Designing a minibinder against a HIRAN domain-containing protein

The target is a HIRAN domain-containing protein from Anthozoa, or possibly one domain of it: MFEMYIEATVRGYHAYLDDASVRIGEILACEMELDNSHDKYAVAIKNQDGNLVGHVPKELSRLFHKFLDDFGELEAECIGNRLNAGKGKGVEIPVDYRLVGNDVYLGKLKRKLSKKDFADDINMSKIQRIIES

The starting design is a helical minibinder of 86 residues: SEELKRFKRLLGHLAKRIRESLEHPGYDAKELVEFIVKEYDSPEAKELEKAYEELREAKEKGELTEEVKEEVREAVDEVEEKLERL

Folding the sequences together gives this model.
């Protein structure tokens, strides 16, 4: 099993809901939102209470959705307070996405993300083998 | 271990956030510092906390000079070098 990290954000609904709290250090669930009629590749982000706090950014969502559908493991750790996005994107929360899967799949995913303009807005780690003590 | 890996990653994020706070007044590291120091009892976390507090105090006094910025950068760099050896 291999892992990589992608530093990015969570976008969407949490700015409108009192129940959508997120704390630094909290591990957030990432789930394919199969019944989303507006975005078939939506990936919902849920806090430990199971409440929707936002979504994976559009620029990442299709690849993350396909990764989950191909039995990849995905979670997010909150690493900061909301960012002042300001410009029609709503409130964003900085997170560290952890992807766990095979090295070939992660390699393909990383290459696809590196070719996009939004690659400048994210930070991707090296792909590393998970070593259990 | 998984806990050591998470610790090193969180400290790396904190180090990055402190550097960003030197150049961008809208960036803040307070809550991440507090979480890491509370969660981990480590010399490296305390060193980053000290660097953050120097930065914060200089900002409040209007005394965030290039010299102070460089001192904060050097302190952060030293912690990151130690993390590489863990």
């Amino acid at each position: 099993m291999f892992e990589m990290y992608i530093e990015a954000t969570v976008r969407g609904y949490h700015a409108y809901l009192d129940d959508a709290s997120v704390r630094i250090g909290e591990i957030l669930a990432c789930e394919m939102e199969l019944d989303n009629s507006h975005d078939k590749y939506a990936v919902a982000i849920k806090n430990q209470d199971g409440n929707l706090v936002g979504h994976v950014p559009k620029e990442l969502s299709r690849l993350f959705h396909k990764f989950l559908d191909d039995f990849g493991e995905l979670e997010a750790e909150c690493i900061g307070n909301r960012l002042n996005a300001g410009k029609g994107k709503g409130v964003e929360i900085p997170v560290d996405y952890r992807l766990v899967g095979n090295d070939v799949y992660l390699g393909k995913l990383k290459r696809k993300l590196s070719k996009k303009d939004f690659a400048d807005d994210i930070n991707m780690s090296k792909i590393q083998r998970i070593i259990e003590s | 271990s998984e806990e050591l890996k998470r610790f090193k990653r969180l400290l790396g994020h904190l180090a990055k956030r402190i550097r960003e706070s030197l150049e961008h007044p809208g960036y803040d590291a307070k809550e991440l510092v507090e979480f890491i120091v509370k969660e981990y009892d480590s010399p490296e976390a305390k060193e980053l906390e000290k660097a953050y507090e120097e930065l914060r105090e200089a900002k409040e006094k209007g005394e965030l000079t290039e010299e102070v910025k460089e001192e904060v950068r050097e302190a952060v760099d030293e912690v990151e070098e130690k993390l590489e050896r863990l």

The site is a set of strands and their neighbouring loops. The target's strands present the acidic Glu7, Glu77 and Asp96 along with Tyr5, while its loops supply the hydrophobic Ile24 and Ile79. From the binder's first helix, Arg6, Arg9 and Lys16 form salt bridges with target Glu77, Asp96 and Glu7 respectively, and His13 hydrogen-bonds to Asp96. From its second helix, Leu32 and Phe35 rest against target Ile24. All structures and binding effects here are computed, and would take experiments to confirm.

The first design combines Glu2→Lys, Arg9→His and Glu31→Leu in the binder, and computed binding goes down sharply. The old side chains provide salt bridges to target Arg98 and Asp96 and a hydrogen bond to target Asn81. With the new ones, the binder cannot be placed reliably. Losing those polar contacts may be the cause, though no single replacement can be blamed. The starting sequence remains the working design.

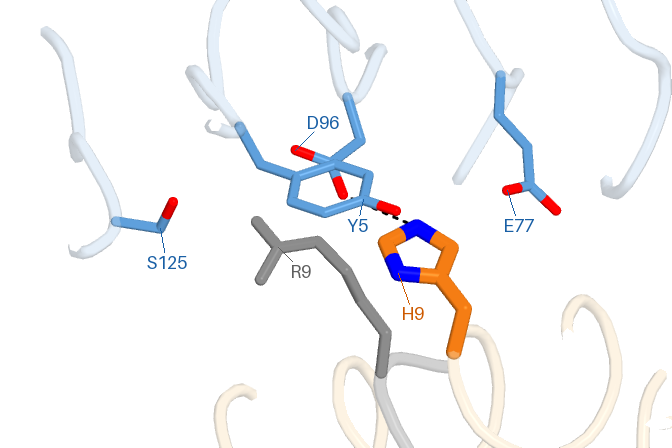
Binder Arg9→His, with the old side chain in gray, the new one in orange, and target Tyr5, Glu77 and Asp96 in blue. These views use one predicted model apiece and draw its polar contacts as dashes; the text counts only contacts that most of the models share.

Glu31→Gly, on its own, comes out ahead in the prediction. The glutamate in the second helix lies against target Asn81 and hydrogen-bonds to it, whereas glycine only grazes target Ile24 and Asn81. Perhaps accommodating the carboxylate costs more than its hydrogen bond returns. Gly31 enters the working design.

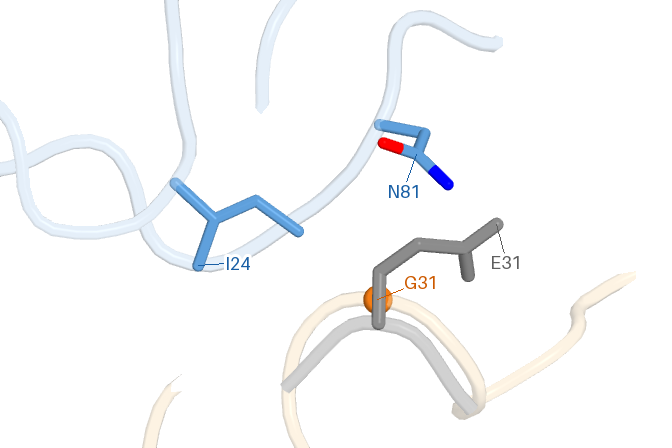
Binder Glu31→Gly beside target Ile24 and Asn81.

With Arg17→Gln, computed binding goes up. The arginine merely brushes target Ile79 and Pro94, but glutamine hydrogen-bonds to the backbone of Ile79. A neutral amide plausibly suits this spot, where a backbone group is available among nonpolar side chains. The salt bridge from binder Glu2 to target Arg98 disappears, yet Gln17 is carried forward.

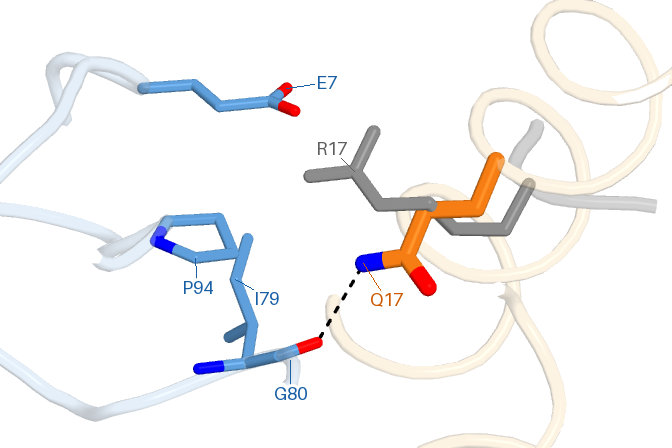
Binder Arg17→Gln with target Glu7, Ile79, Gly80 and Pro94.

His24→Tyr leaves computed binding essentially unchanged. The histidine, in a binder loop, has no lasting contact with the target, while tyrosine lies against target Lys87. An aromatic ring can rest along a lysine's aliphatic chain, but here that seems to add little, and the working design keeps His24.

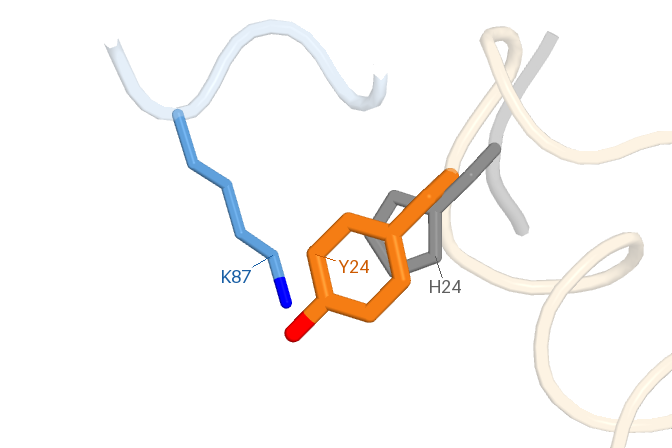
Binder His24→Tyr and target Lys87.

The next design carries Glu2→Asp, Lys16→Arg and Gln17→Asn, all in the first helix, and comes out behind in the prediction. Binder position 2 gives up only a glancing contact with target Ile131. Arg16 keeps the salt bridge to target Glu7 but lacks the lysine's packing, and Asn17, a methylene shorter than glutamine, loses the bond to the target's Ile79 backbone. That lost bond is a reasonable suspect, although it is not isolated here. None of the three is kept.

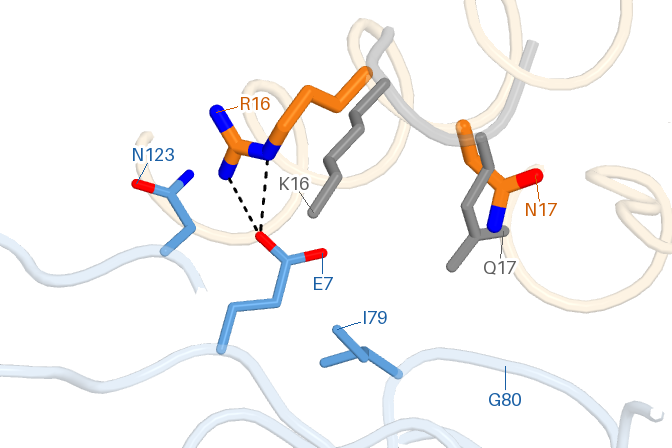
Binder Lys16→Arg and Gln17→Asn with target Glu7, Ile79, Gly80 and Asn123.

Glu3→Arg makes no appreciable difference to the prediction. Neither side chain at this position in the binder's first helix engages the target steadily, which probably explains why reversing the charge is tolerated. The working design stays as it is.

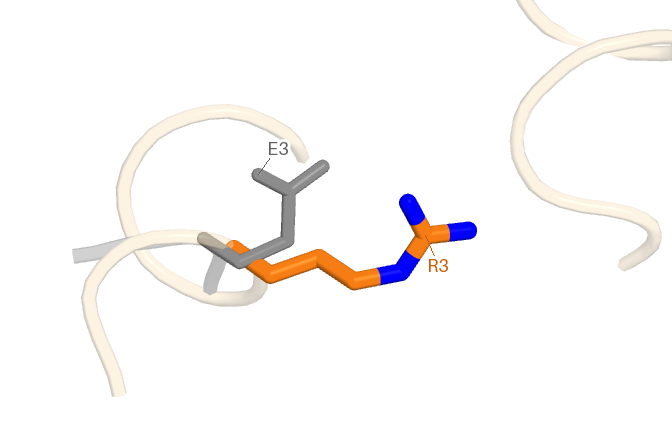
Binder Glu3→Arg, with no target residue near enough to draw.

Arg9→Asn sends computed binding down. The arginine lies against target Tyr5 and pairs with target Asp96, and asparagine hardly reaches either. A short, neutral side chain apparently cannot stand in for the long, charged one, so Arg9 stays.

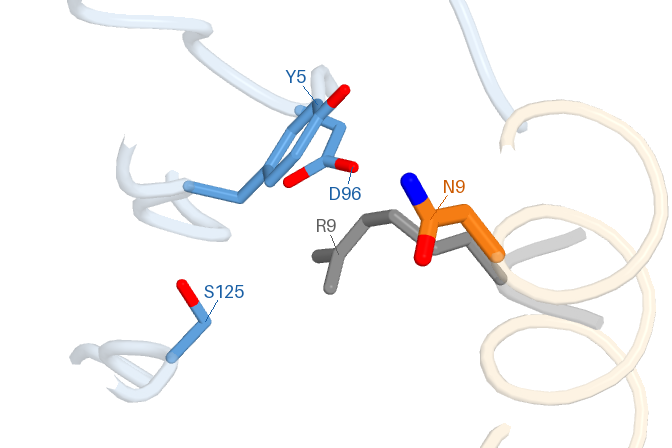
Binder Arg9→Asn with target Tyr5, Asp96 and Ser125.

Together, Arg6→Ile, Gly26→Leu and Leu32→Met come out behind in the prediction. Isoleucine forfeits the arginine's salt bridge to target Glu77 and its hydrogen bond to the backbone of target Gly25. In the binder's loop, Leu26 meets target Ala85, where glycine only skims Leu83 and Asn84. Binder Leu32 by now sits against target Ile79, and methionine adds target Ile24 to that contact. The extra nonpolar packing may fail to repay the lost polar bonds, and the design is set aside.

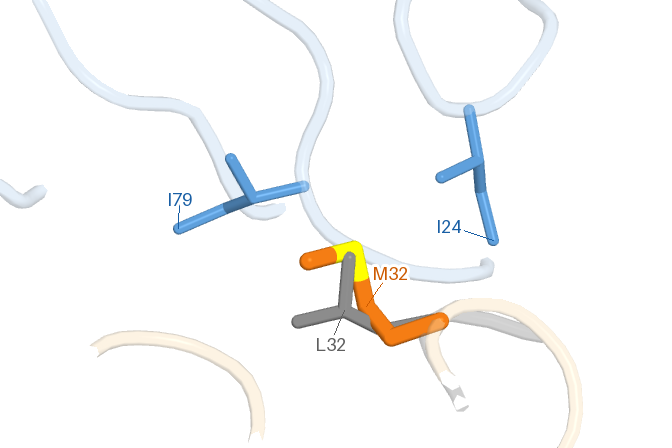
Binder Leu32→Met beside target Ile24 and Ile79.

With Leu10→Tyr, Asp28→Glu and Leu32→Phe, computed binding goes down. Tyr10 turns a marginal contact with target Glu77 into packing and a hydrogen bond, Glu28 loses a faint contact with target Asn81, and Phe32 reaches target Ile24 as well as Ile79. Meanwhile, binder Lys5 and Arg6 lose their salt bridges to target Glu3 and Glu77. The larger rings may disturb those pairings, but the effects cannot be separated. The working design is unchanged.

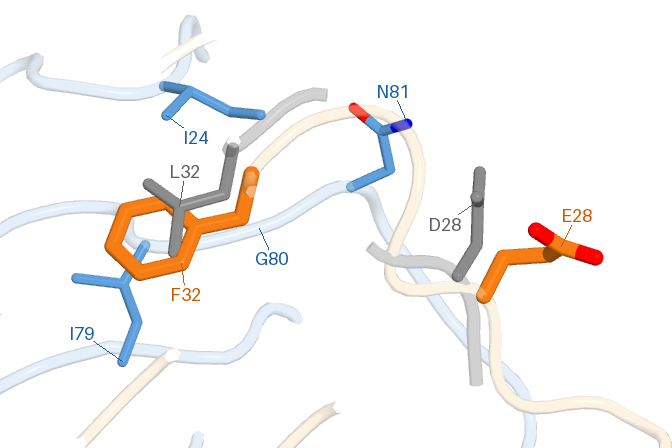
Binder Leu32→Phe and Asp28→Glu with target Ile24, Ile79, Gly80 and Asn81.

A design combining His24→Tyr, Val37→Leu and Glu57→Arg comes out ahead in the prediction. Tyr24 again gains contact with target Lys87. Positions 37 and 57, in the binder's second and third helices, make no steady target contact before or after, and binder Lys5 loses its salt bridge to target Glu3. Since Tyr24 alone makes little difference, the contacts do not explain the gain. All three replacements join the working design.

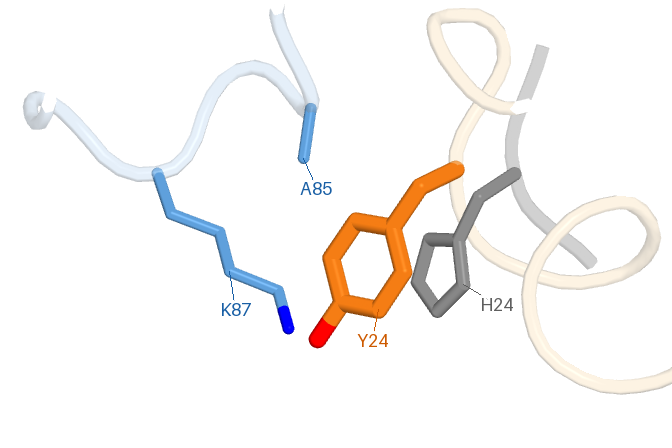
Binder His24→Tyr with target Ala85 and Lys87.

Leu11→Gly, Phe35→Tyr and Lys38→Arg arrive together, and computed binding goes up. In the second helix, Tyr35 covers target Ile24 and Gly25 just as phenylalanine does, while binder positions 11 and 38 have no persistent target contact in either form. The contacts offer no clear reason for the improvement, and no one replacement can take the credit. This becomes the working design.

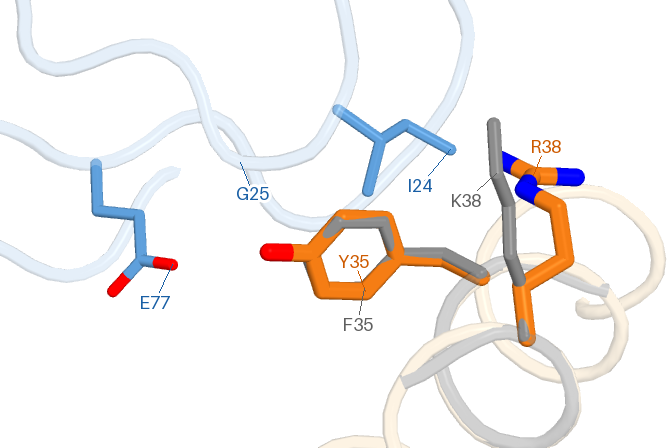
Binder Phe35→Tyr and Lys38→Arg with target Ile24, Gly25 and Glu77.

Leu32→Val comes out far behind in the prediction. Leucine rests on target Ile79, but with valine no dependable bound arrangement emerges. Valine is shorter, β-branched and less comfortable in a helix, so being hydrophobic is apparently not enough here. Leu32 is retained.

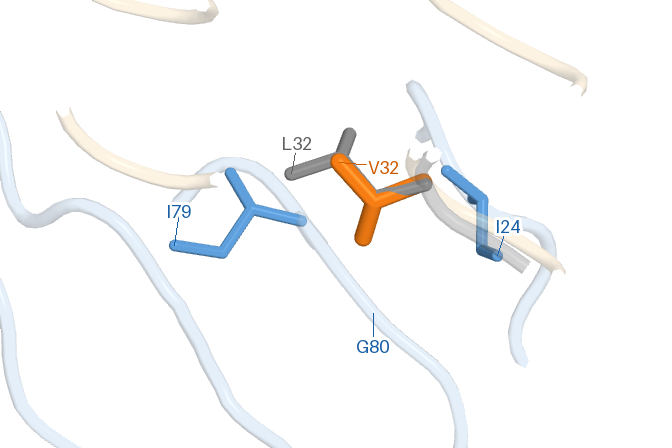
Binder Leu32→Val with target Ile24, Ile79 and Gly80.

With Leu32→Asp, computed binding drops steeply. The leucine's contact with target Ile79 gives way to a complex too uncertain to interpret. A short carboxylate would be expected to make a poor partner for an isoleucine, shedding water with little in return. The replacement is discarded.

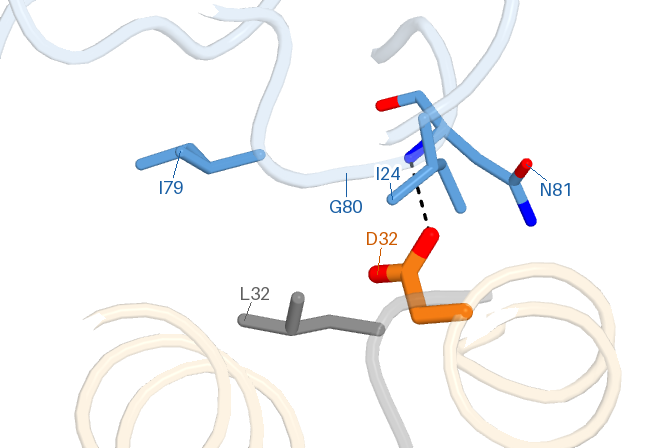
Binder Leu32→Asp with target Ile24, Ile79, Gly80 and Asn81.

Leu10→Phe comes out about level in the prediction. From the first helix, the ring presses against target Glu77 and Ile79, which leucine only grazes, and a salt bridge appears between binder Glu20 and target Lys87. Added contact evidently need not improve computed binding, and the working design keeps Leu10.

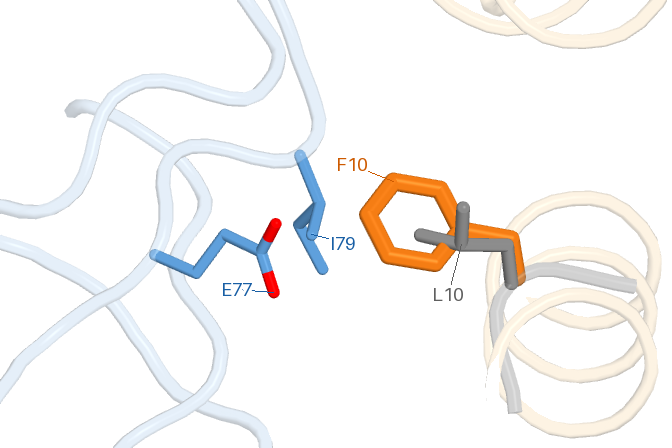
Binder Leu10→Phe beside target Glu77 and Ile79.

Leu32→Tyr takes computed binding down a long way. Where leucine fits against target Ile79, tyrosine leaves the binder without a convincing placement, perhaps because the ring and its hydroxyl are too bulky or too polar. Alongside valine and aspartate, this suggests that both shape and hydrophobicity matter. Leucine stays.

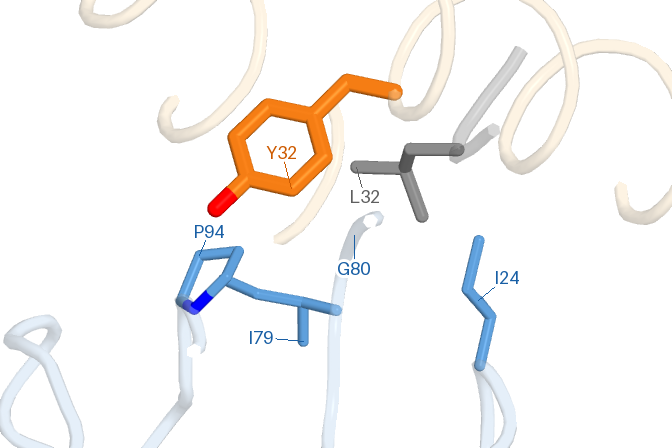
Binder Leu32→Tyr with target Ile24, Ile79, Gly80 and Pro94.

The design with Arg9→Ile falls far behind in the prediction. In the working design, Arg9 now both lies against target Tyr5 and hydrogen-bonds to it. Isoleucine keeps only the packing, and the return of the salt bridge from binder Lys5 to target Glu3 does not compensate. Taken with asparagine, this suggests a need for both reach and a polar, probably cationic, tip. Arg9 is retained.

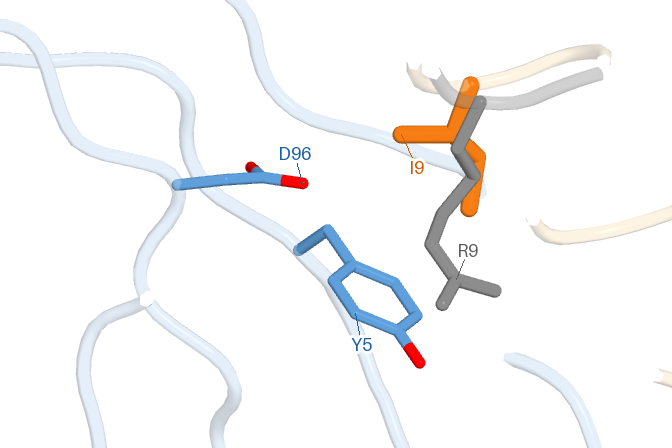
Binder Arg9→Ile beside target Tyr5 and Asp96.

With Gln17→Ser, computed binding goes down sharply. The hydrogen bond to the backbone of target Ile79 is gone, and serine finds no steady partner on the target. Like asparagine, it can form hydrogen bonds but is presumably too short to span the gap. The working design keeps glutamine.

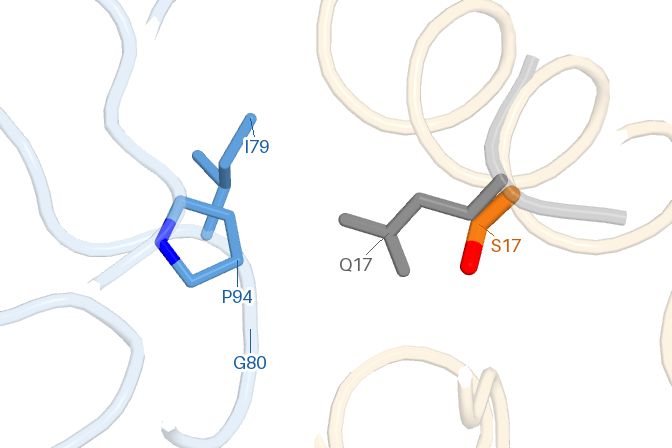
Binder Gln17→Ser with target Ile79, Gly80 and Pro94.

Tyr35→Lys comes out a long way behind in the prediction. Lysine still touches target Ile24 but loses the ring's contact with Gly25, and binder Arg9 trades its hydrogen bond to target Tyr5 for a salt bridge to Asp96. A flexible, charged chain probably covers this patch less well than a flat ring. Tyr35 stays.

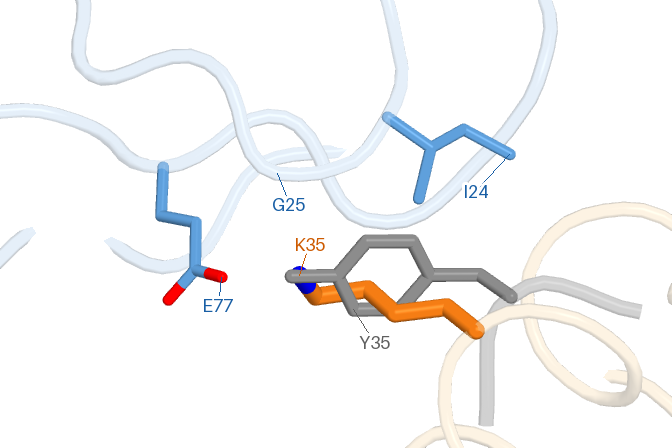
Binder Tyr35→Lys with target Ile24, Gly25 and Glu77.

The best design overall thus carries Leu11→Gly, Arg17→Gln, His24→Tyr, Glu31→Gly, Phe35→Tyr, Val37→Leu, Lys38→Arg and Glu57→Arg. It comes out far ahead of the start in the prediction, with a confidently modelled interface.

Its sequence is: SEELKRFKRLGGHLAKQIRESLEYPGYDAKGLVEYILREYDSPEAKELEKAYEELRRAKEKGELTEEVKEEVREAVDEVEEKLERL

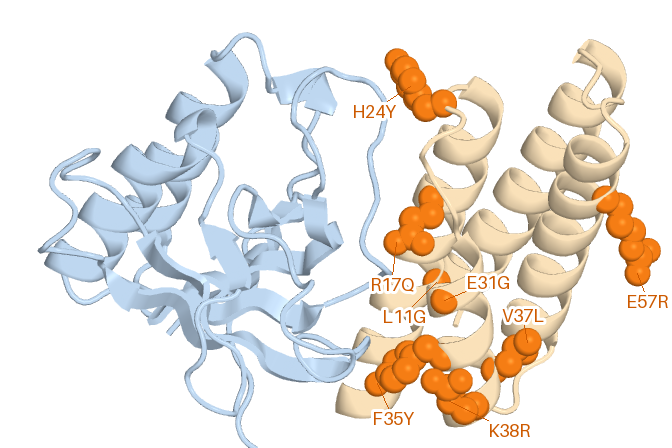
The whole final complex, with the target in pale blue, the binder in pale orange, and side chains that differ from the start as orange spheres.

Against this target, the predictions favor a first helix that meets the acidic strands with basic and hydrogen-bonding side chains. Binder Arg6 pairs with target Glu77, Lys16 pairs with target Glu7, and His13 hydrogen-bonds to target Glu7 and Asp96, although none of these is tested alone. The evidence is firmer for arginine at binder position 9, reaching target Tyr5, and glutamine at 17, reaching the backbone of target Ile79.

On the second helix, the predictions favor leucine at 32 against target Ile79, an aromatic ring at 35 over target Ile24 and Gly25, and glycine over glutamate at 31. In the binder's loop, Tyr27 lies against target Leu83 and Ala85, and Tyr24 against target Lys87, though Tyr24 shows no computed benefit by itself.

The predictions argue against shortening binder residues 9 or 17, putting valine, aspartate or tyrosine at 32, and exchanging the ring at 35 for lysine. Extra packing alone is no guarantee of better computed binding, and both designs that gain it while losing the salt bridge from binder Arg6 to target Glu77 come out behind.